# Antibody variants against a Streptomyces PASTA domain-containing protein

Target, a PASTA domain-containing protein from Streptomyces: MMKRILTTSFLVLSCLVPAAPAQADGPERMPQVAGQGLVAAYRALNFDTSVQLRDGRGAGRHVLWPASWKVCSQSPEAAAPLQGRHATLTVVKTHEACPA

Starting Fv, with heavy (HC) and light (LC) chains each numbered sequentially: VH: EVQLVESGGGLVKPGGSLRLSCAASGFTFSNYVMHWVRQTPEKRLEWVATIGTGGSEKYFPDSVKGRFTISRDNAKNSLYLQMNSLRAEDTAVYYCAREASPSWYKLPVRMDVWGQGTTVTVSS VL: DIVMTQTPLSLSVTPGQPASISCKSSQRLTSSKDIAFLNWYLQKPGQSPQLLIYYLSKRASGVPDRFSGSGSGTDFTLKISRVEAEDVGVYYCMQELQEPLTFGGGTKVEIK

The predicted pose of the binder on its target:
């Protein structure tokens, strides 16, 4: 119980990434996801948790309910290599207009 | 070390009010989405509330909407649950819980750290 | 609301033997064969819940590899390849696809 078992070690030695995020394991090339719902976009990206989201309304809103959001634009463009890069999706709620 | 400590539970009559607090330490509280989850006497887990990092986005299930309010004070690293018009079915252990990662730029992963809970009993 | 149904309600396992817990959702949670909007939590006796598995199959930090999650569509499974004494507790699945967040009813795992 003591130290040799497990203690707070996952707190102390967690210089690693936060416990929840998994390693990136997305596709080799960026899929076409602009124009799709956010869930479908994540499916095409193999749920790579390194994907970054931007609020397309510029309000810094958080995606709390993935099913309520859609993808307005993507970076990099479809077919571009993803090796060593993070995809970024600009998203709005499904009933909102995408920015110009 | 990351810690969440709830307080403010107790015995209250139906129709009464209670305010729960959650003190956070060991992480940059203002960067994390926070939740309240309760565990009923039957050991069922029920989501109760979620609040965004800035404190303006707030979400509740229909069972508590209009009766419960969630708030946070990022300068004090504190999360609050104001419970009004309490009913017998609100009797539970109330936990605060943290989102697994800073939420503004990643798909969320819920509730990687939970507090120890505070007990609310609503009884005549 | 998405209803999450767990079976069995309880499970008594000889140490070192495998265990399997089922979770079924009233709506589809998946987007790929290895990923879904489904988490598993373990509540050990006298403790609060702790995150075990997220996005169907990804283990939280410090979770041993004897725990694995799988499933598709509406049918999901948590497996423990060899149950140890520290695995005793109540296991809950949770969907995080849509509001409200909903949990399964729990499966109690005991050592016999």
């Amino acid at each position: 119980m003591m130290k040799r078992i497990l203690t707070t070690s996952f707190l102390v030695l967690s210089c690693l990434v936060p416990a929840a995020p998994a390693q990136a394991d997305g596709p080799e090339r960026m899929p076409q996801v602009a124009g799709q719902g956010l869930v479908a976009a994540y499916r095409a990206l193999n749920f790579d948790t390194s994907v970054q989201l931007r609020d397309g309304r510029g309000a810094g809103r958080h995606v709390l309910w993935p099913a309520s959001w859609k993808v307005c634009s993507q970076s990099p463009e479809a077919a571009a290599p993803l090796q060593g890069r993070h995809a970024t999706l600009t998203v709005v709620k499904t009933h909102e207009a995408c920015p110009a | 070390e990351v810690q969440l400590v709830e307080s403010g539970g107790g015995l209250v009559k139906p129709g009464g009010s209670l305010r729960l607090s959650c003190a956070a330490s060991g992480f940059t509280f203002s960067n994390y989405v926070m939740h309240w989850v309760r565990q009923t006497p039957e050991k069922r887990l029920e989501w109760v509330a979620t609040i965004g990092t800035g404190g303006s986005e707030k979400y509740f299930p229909d069972s508590v909407k209009g009766r419960f309010t969630i708030s946070r004070d990022n300068a004090k690293n504190s999360l609050y649950l104001q419970m009004n018009s309490l009913r017998a079915e609100d009797t539970a252990v109330y936990y605060c819980a943290r989102e697994a990662s800073p939420s503004w730029y990643k798909l969320p992963v819920r509730m990687d750290v939970w507090g120890q809970g505070t007990t609310v009993t609503v009884s005549s | 609301d998405i209803v999450m149904t767990q079976t069995p309600l309880s499970l008594s396992v000889t140490p070192g033997q495998p265990a399997s817990i089922s979770c079924k959702s009233s709506q589809r949670l998946t987007s790929s064969k290895d990923i879904a909007f489904l988490n598993w939590y373990l509540q050990k006796p006298g403790q609060s819940p702790q995150l075990l598995i997220y996005y169907l199959s990804k283990r939280a930090s410090g979770v041993p590899d004897r725990f694995s999650g799988s499933g598709s569509g509406t049918d999901f499974t948590l497996k423990i390849s060899r149950v140890e004494a520290e695995d005793v507790g109540v296991y809950y699945c949770m969907q995080e696809l849509q509001e409200p967040l909903t949990f399964g009813g729990g499966t109690k795992v005991e050592i016999k």

All structures and binding effects described here come from computational prediction, and none from laboratory measurement.

## HC L107Y and LC S32G/I35L

How does HC L107Y with LC S32G/I35L look for binding? Unremarkable: predicted binding is about unchanged, so the starting design stays the template. In CDR-H3, HC L107 rests against target Y42 and P66, whereas the larger tyrosine meets T49 in a shifted pose. LC position 32 still grazes target R43, and LC L35 keeps isoleucine's contact with target F47.

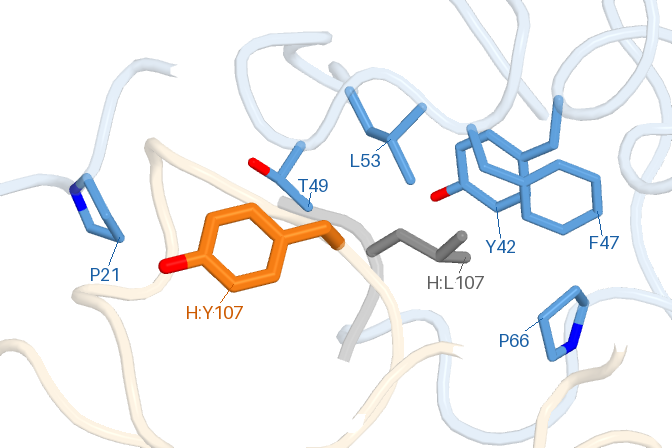
HC L107Y near target Y42, T49 and P66, with the old side chain gray, the new one orange and target residues blue. In every panel, a dashed line is a polar contact in that particular model; some don't hold up in repeat predictions, and the text doesn't count them.

## HC Y59L and LC E99F

Could HC Y59L with LC E99F give a tighter hold on the target? No, the predicted hold is far looser. In the template, both residues lie against target W65, and HC Y59 also meets L64. Disturbing two neighbors of that tryptophan may be costly, but the mutant cannot be placed reliably enough to tell.

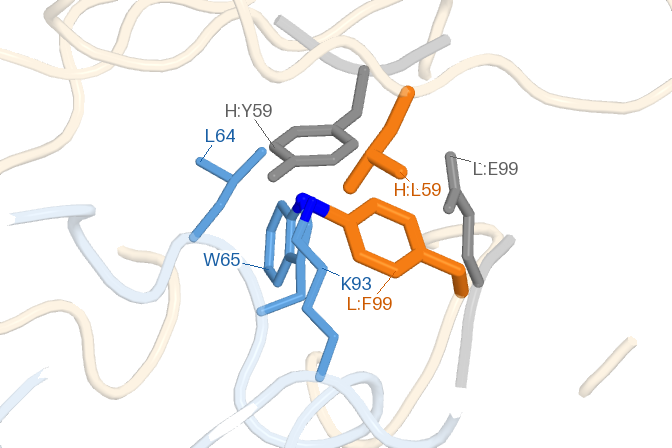
HC Y59L and LC E99F with target L64, W65 and K93.

## HC E57G and LC L97Y

What's the verdict on HC E57G with LC L97Y? Unfavorable, with much weaker predicted binding. Glycine removes a side chain from a residue that touches target R61 and hydrogen-bonds to H62, while tyrosine adds bulk where LC L97 meets target A67. Either could hurt, and the mutant's pose is too uncertain to separate them.

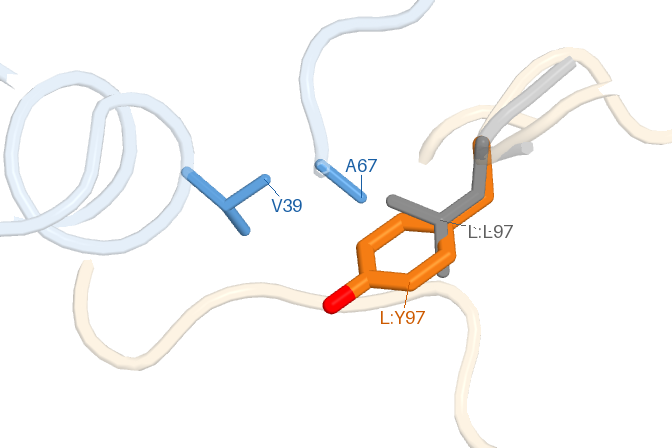
LC L97Y, overlaid on the template's pose, with target V39 and A67.

## HC P108F/V109L

Gain, loss or no change from HC P108F/V109L? Essentially no change is predicted. HC V109 has no stable target contact, but the longer leucine reaches target L64 and W65. HC F108, like the proline, only skims the surface. The pose shifts and HC R110 loses its hydrogen bond to the target L64 backbone, so the added packing comes with rearrangement and no net benefit.

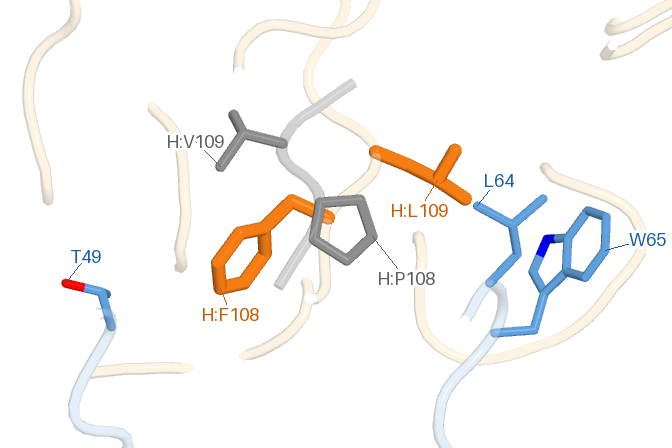
HC P108F/V109L with target T49, L64 and W65, the template overlaid on the new pose.

## LC S31Y/I35N

Is LC S31Y/I35N an upgrade over the template for binding? No, it is modelled as a sideways move. In CDR-L1, tyrosine keeps serine's contacts with target R43 and F47 and adds V39, while asparagine still meets F47 as the pose shifts. The ring's extra reach may be offset by placing a polar amide against phenylalanine.

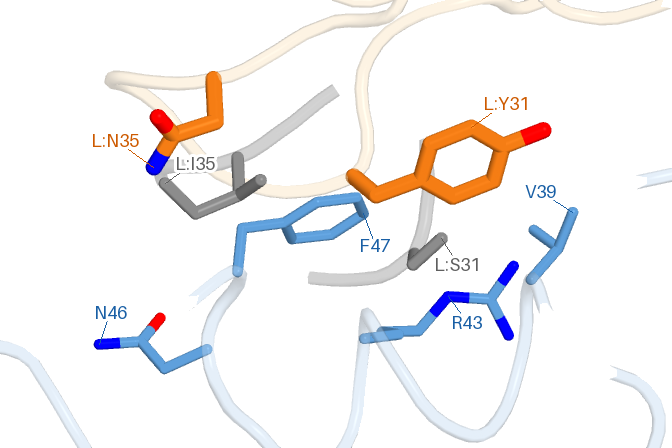
LC S31Y/I35N beside target V39, R43, N46 and F47.

## LC T30P/L101R

What's the likely effect of LC T30P/L101R? Likely a large gain in predicted binding, and this mutant becomes the template. LC T30 makes no consistent contact, whereas proline settles against V39 and R43 on the target helix. In CDR-L3, arginine lies against target W65, which leucine scarcely reaches. Elsewhere, HC L107 picks up target L53 and V63, although two HC contacts with L64 go. Engaging helix and loop together may explain the gain, but neither substitution is tested alone.

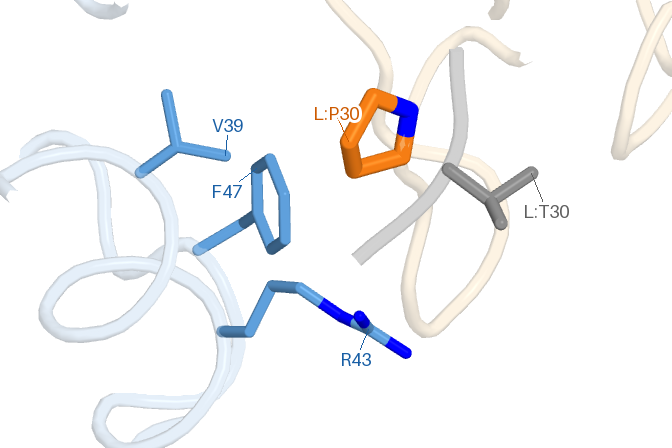
LC T30P beside target V39, R43 and F47.

## HC Y105V and LC L97V

How does HC Y105V with LC L97V look for binding? Poor; computed binding deteriorates. Both valines preserve main-chain hydrogen bonds, to target L53 and A67 respectively. However, the shorter side chains give up target Q52 and V39, and LC R101 loses target W65. Backbone pairing apparently cannot make up for the missing packing.

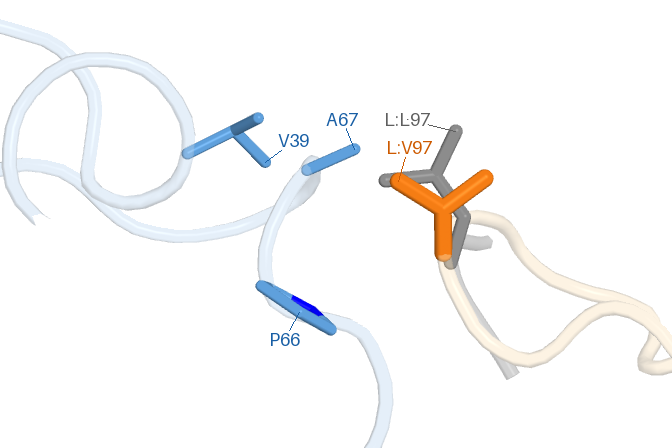
LC L97V with target V39, P66 and A67.

## HC E57Y/W104D

Could HC E57Y/W104D tighten the binder's hold? No, a far looser hold is expected. HC Y57 still touches target R61 but lacks glutamate's hydrogen bonds to the H62 side chain and backbone. HC D104 forms its own bond to H62, replacing a tryptophan that only brushes target L53. That seems insufficient, particularly as contacts from HC Y105 to target Q52 and LC R101 to target W65 also disappear.

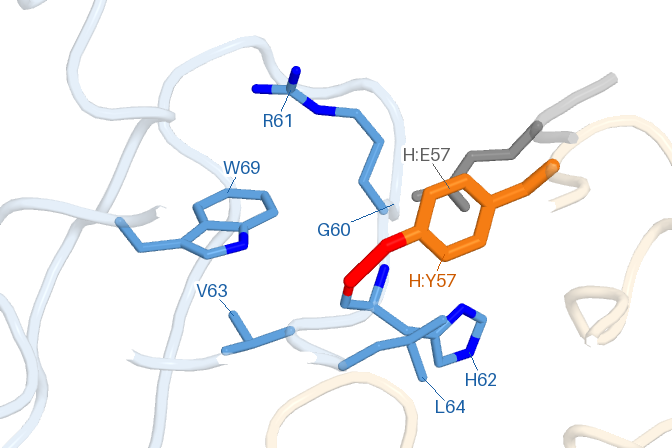
HC E57Y near target G60, R61 and H62.

## HC E57R and LC L97F

What's the verdict on HC E57R with LC L97F? Unfavorable: predicted binding falls sharply, and no dependable pose emerges. Arginine reverses the charge beside target R61, which may cause repulsion and disrupt the bonds to H62. Phenylalanine may also fit poorly where leucine sits against target V39 and A67.

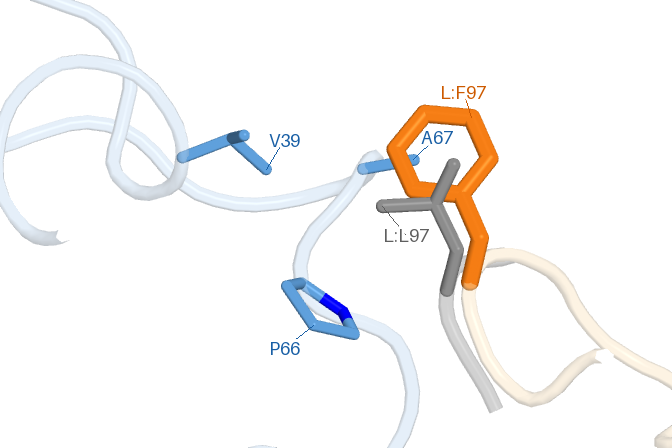
LC L97F with target V39, P66 and A67.

## HC P108I and LC P30V

Gain, loss or no change from HC P108I with LC P30V? A predicted loss. HC P108 rests on target V63 and L64, and LC P30 on target V39 and R43. Neither replacement keeps a steady contact, and LC R101 loses target W65. The rigid prolines may help position these loops in this template, though their separate contributions are unknown.

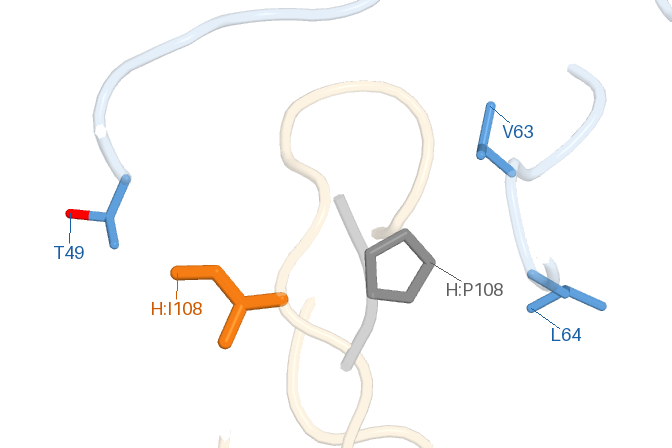
HC P108I near target T49, V63 and L64.

## HC W104P and LC I35F

Is HC W104P with LC I35F an upgrade over the template? Yes, it is a predicted upgrade, and both substitutions carry forward. Where tryptophan only grazes target L53, the compact proline fits against G60 and H62. LC F35 keeps isoleucine's contact with target F47 and extends to T49, although LC F37 leaves F47. An aromatic ring plausibly suits this patch by covering more of it.

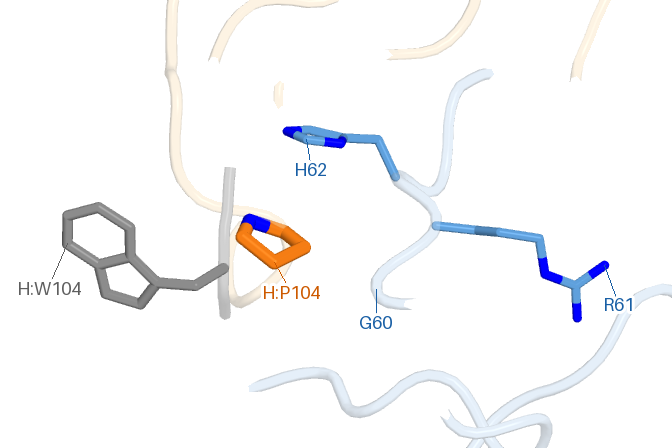
HC W104P beside target G60, R61 and H62.

## LC F35W/E99V

What's the likely effect of LC F35W/E99V? Likely a large loss in modelled binding. Tryptophan retains target F47 but drops T49, and valine touches target W65 as glutamate does. The HC even gains bonds to target R61 and L64, so the contacts do not account for the size of the decline.

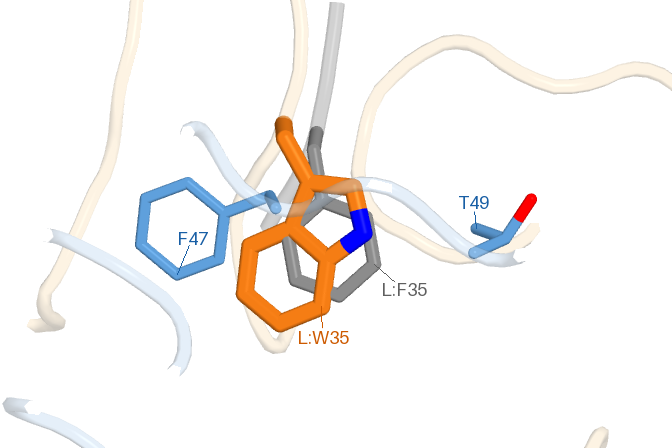
LC F35W with target F47 and T49.

## HC V33I/P102S and LC P30V

How does HC V33I/P102S with LC P30V look for binding? Poor; binding is predicted to weaken. HC I33 keeps target H62 and L64, and LC V30 keeps target V39 and F47. HC S102 loses proline's faint touch on H62. Elsewhere, HC E57 trades a salt bridge with target K93 for hydrogen bonds to H62. These mixed changes identify no clear cause.

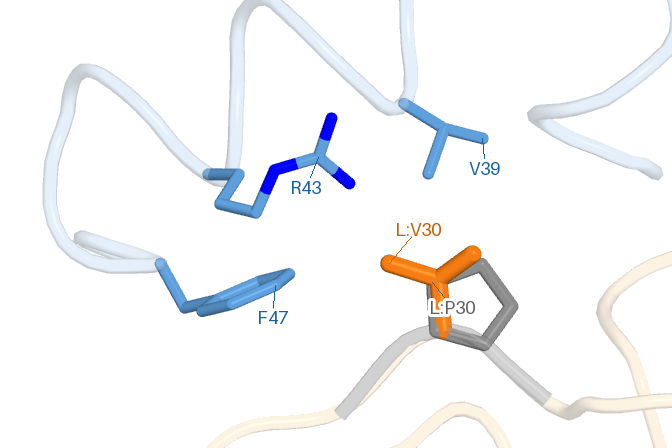
LC P30V with target V39, R43 and F47, the template overlaid on the new pose.

## LC P30V/S32N/R101T

Could LC P30V/S32N/R101T give a tighter hold on the target? Yes, the computed hold is tighter, making this the new template. LC V30 preserves contact with target V39 and F47, and LC N32 with F47. LC T101 replaces arginine's packing on target W65 with a hydrogen bond. HC T50 also gains target L64, and HC S101 bonds to target H62, while some other CDR-H3 contacts lapse. The new polar bonds may contribute. LC P30V also appears in two poorer mutants, so it earns no individual credit.

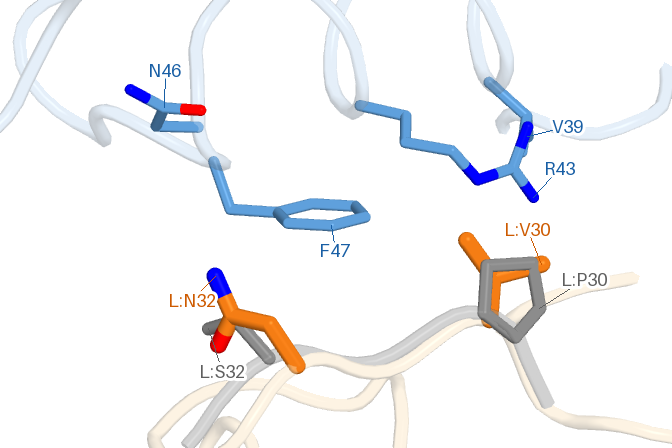
LC P30V/S32N beside target V39, R43, N46 and F47.

## HC P104N and LC L97W

What's the verdict on HC P104N with LC L97W? Unfavorable, with weaker binding expected. Asparagine exchanges proline's contact with target Q52 for G60 and H62, bonding to the G60 backbone. Tryptophan keeps target A67 and adds V39. Losses elsewhere may outweigh these additions: HC T50, S101 and Y105 give up, respectively, packing on target L64, the H62 hydrogen bond and packing on L53.

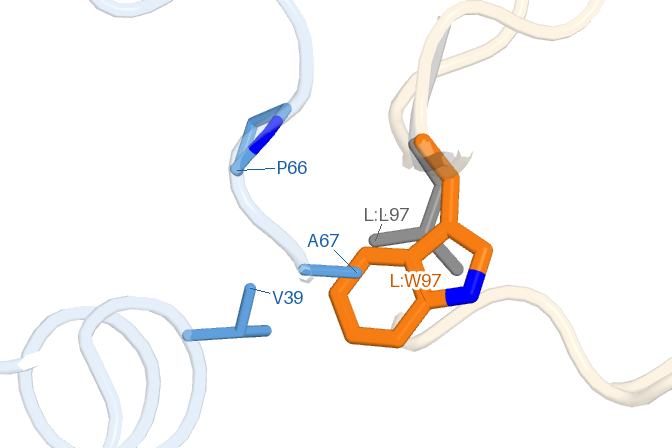
LC L97W with target V39, P66 and A67.

## HC P108S/R110P

Gain, loss or no change from HC P108S/R110P? No real change is predicted, and the template stays. HC S108, like proline, only skirts the target near V63. HC P110 abandons arginine's packing and hydrogen bond with target L64, while HC P104 gains target G60 and H62. The arginine's contacts therefore seem replaceable.

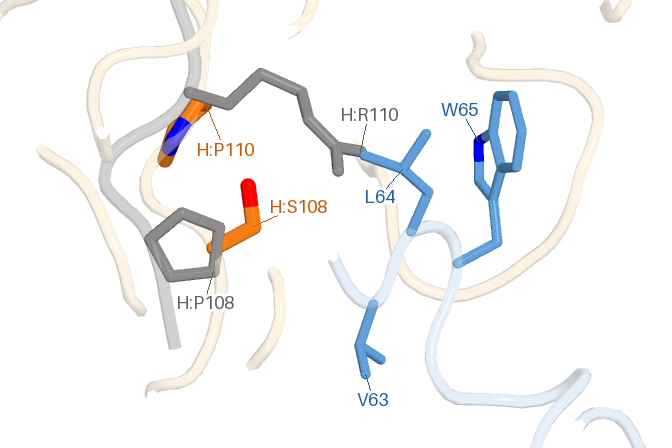
HC P108S/R110P near target V63, L64 and W65.

## What the predictions favor

The best design carries HC W104P and LC T30V/S32N/I35F/L101T. Its interface is modelled confidently, and its predicted binding is far better than the start's.

Its sequence: VH: EVQLVESGGGLVKPGGSLRLSCAASGFTFSNYVMHWVRQTPEKRLEWVATIGTGGSEKYFPDSVKGRFTISRDNAKNSLYLQMNSLRAEDTAVYYCAREASPSPYKLPVRMDVWGQGTTVTVSS VL: DIVMTQTPLSLSVTPGQPASISCKSSQRLVSNKDFAFLNWYLQKPGQSPQLLIYYLSKRASGVPDRFSGSGSGTDFTLKISRVEAEDVGVYYCMQELQEPTTFGGGTKVEIK

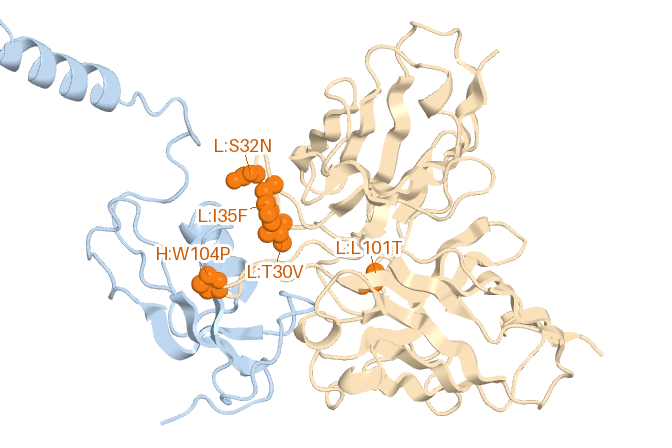
The final complex, with the target pale blue, the binder pale orange and side chains that differ from the start as orange spheres.

The predictions favor nonpolar cover for target V39 and F47, with proline or, depending on context, valine at LC 30 and phenylalanine at LC 35. Around target L64 and W65, they favor keeping the aromatic HC W47 and Y59 along with LC E99, and giving LC 101 a side chain that engages W65, such as a hydrogen-bonding threonine. Acidic HC E57 suits target R61, H62 and K93, and compact proline suits HC 104. HC Y105 and LC L97 combine packing with backbone bonds to target L53 and A67.

The changes to avoid are replacements of HC E57, LC L97 or LC E99: every mutant with one is predicted to bind worse, though each also carries a second substitution. Extra bulk at HC 107 to 109 or LC 31 brings no predicted gain in the combinations tried, even where it adds contacts.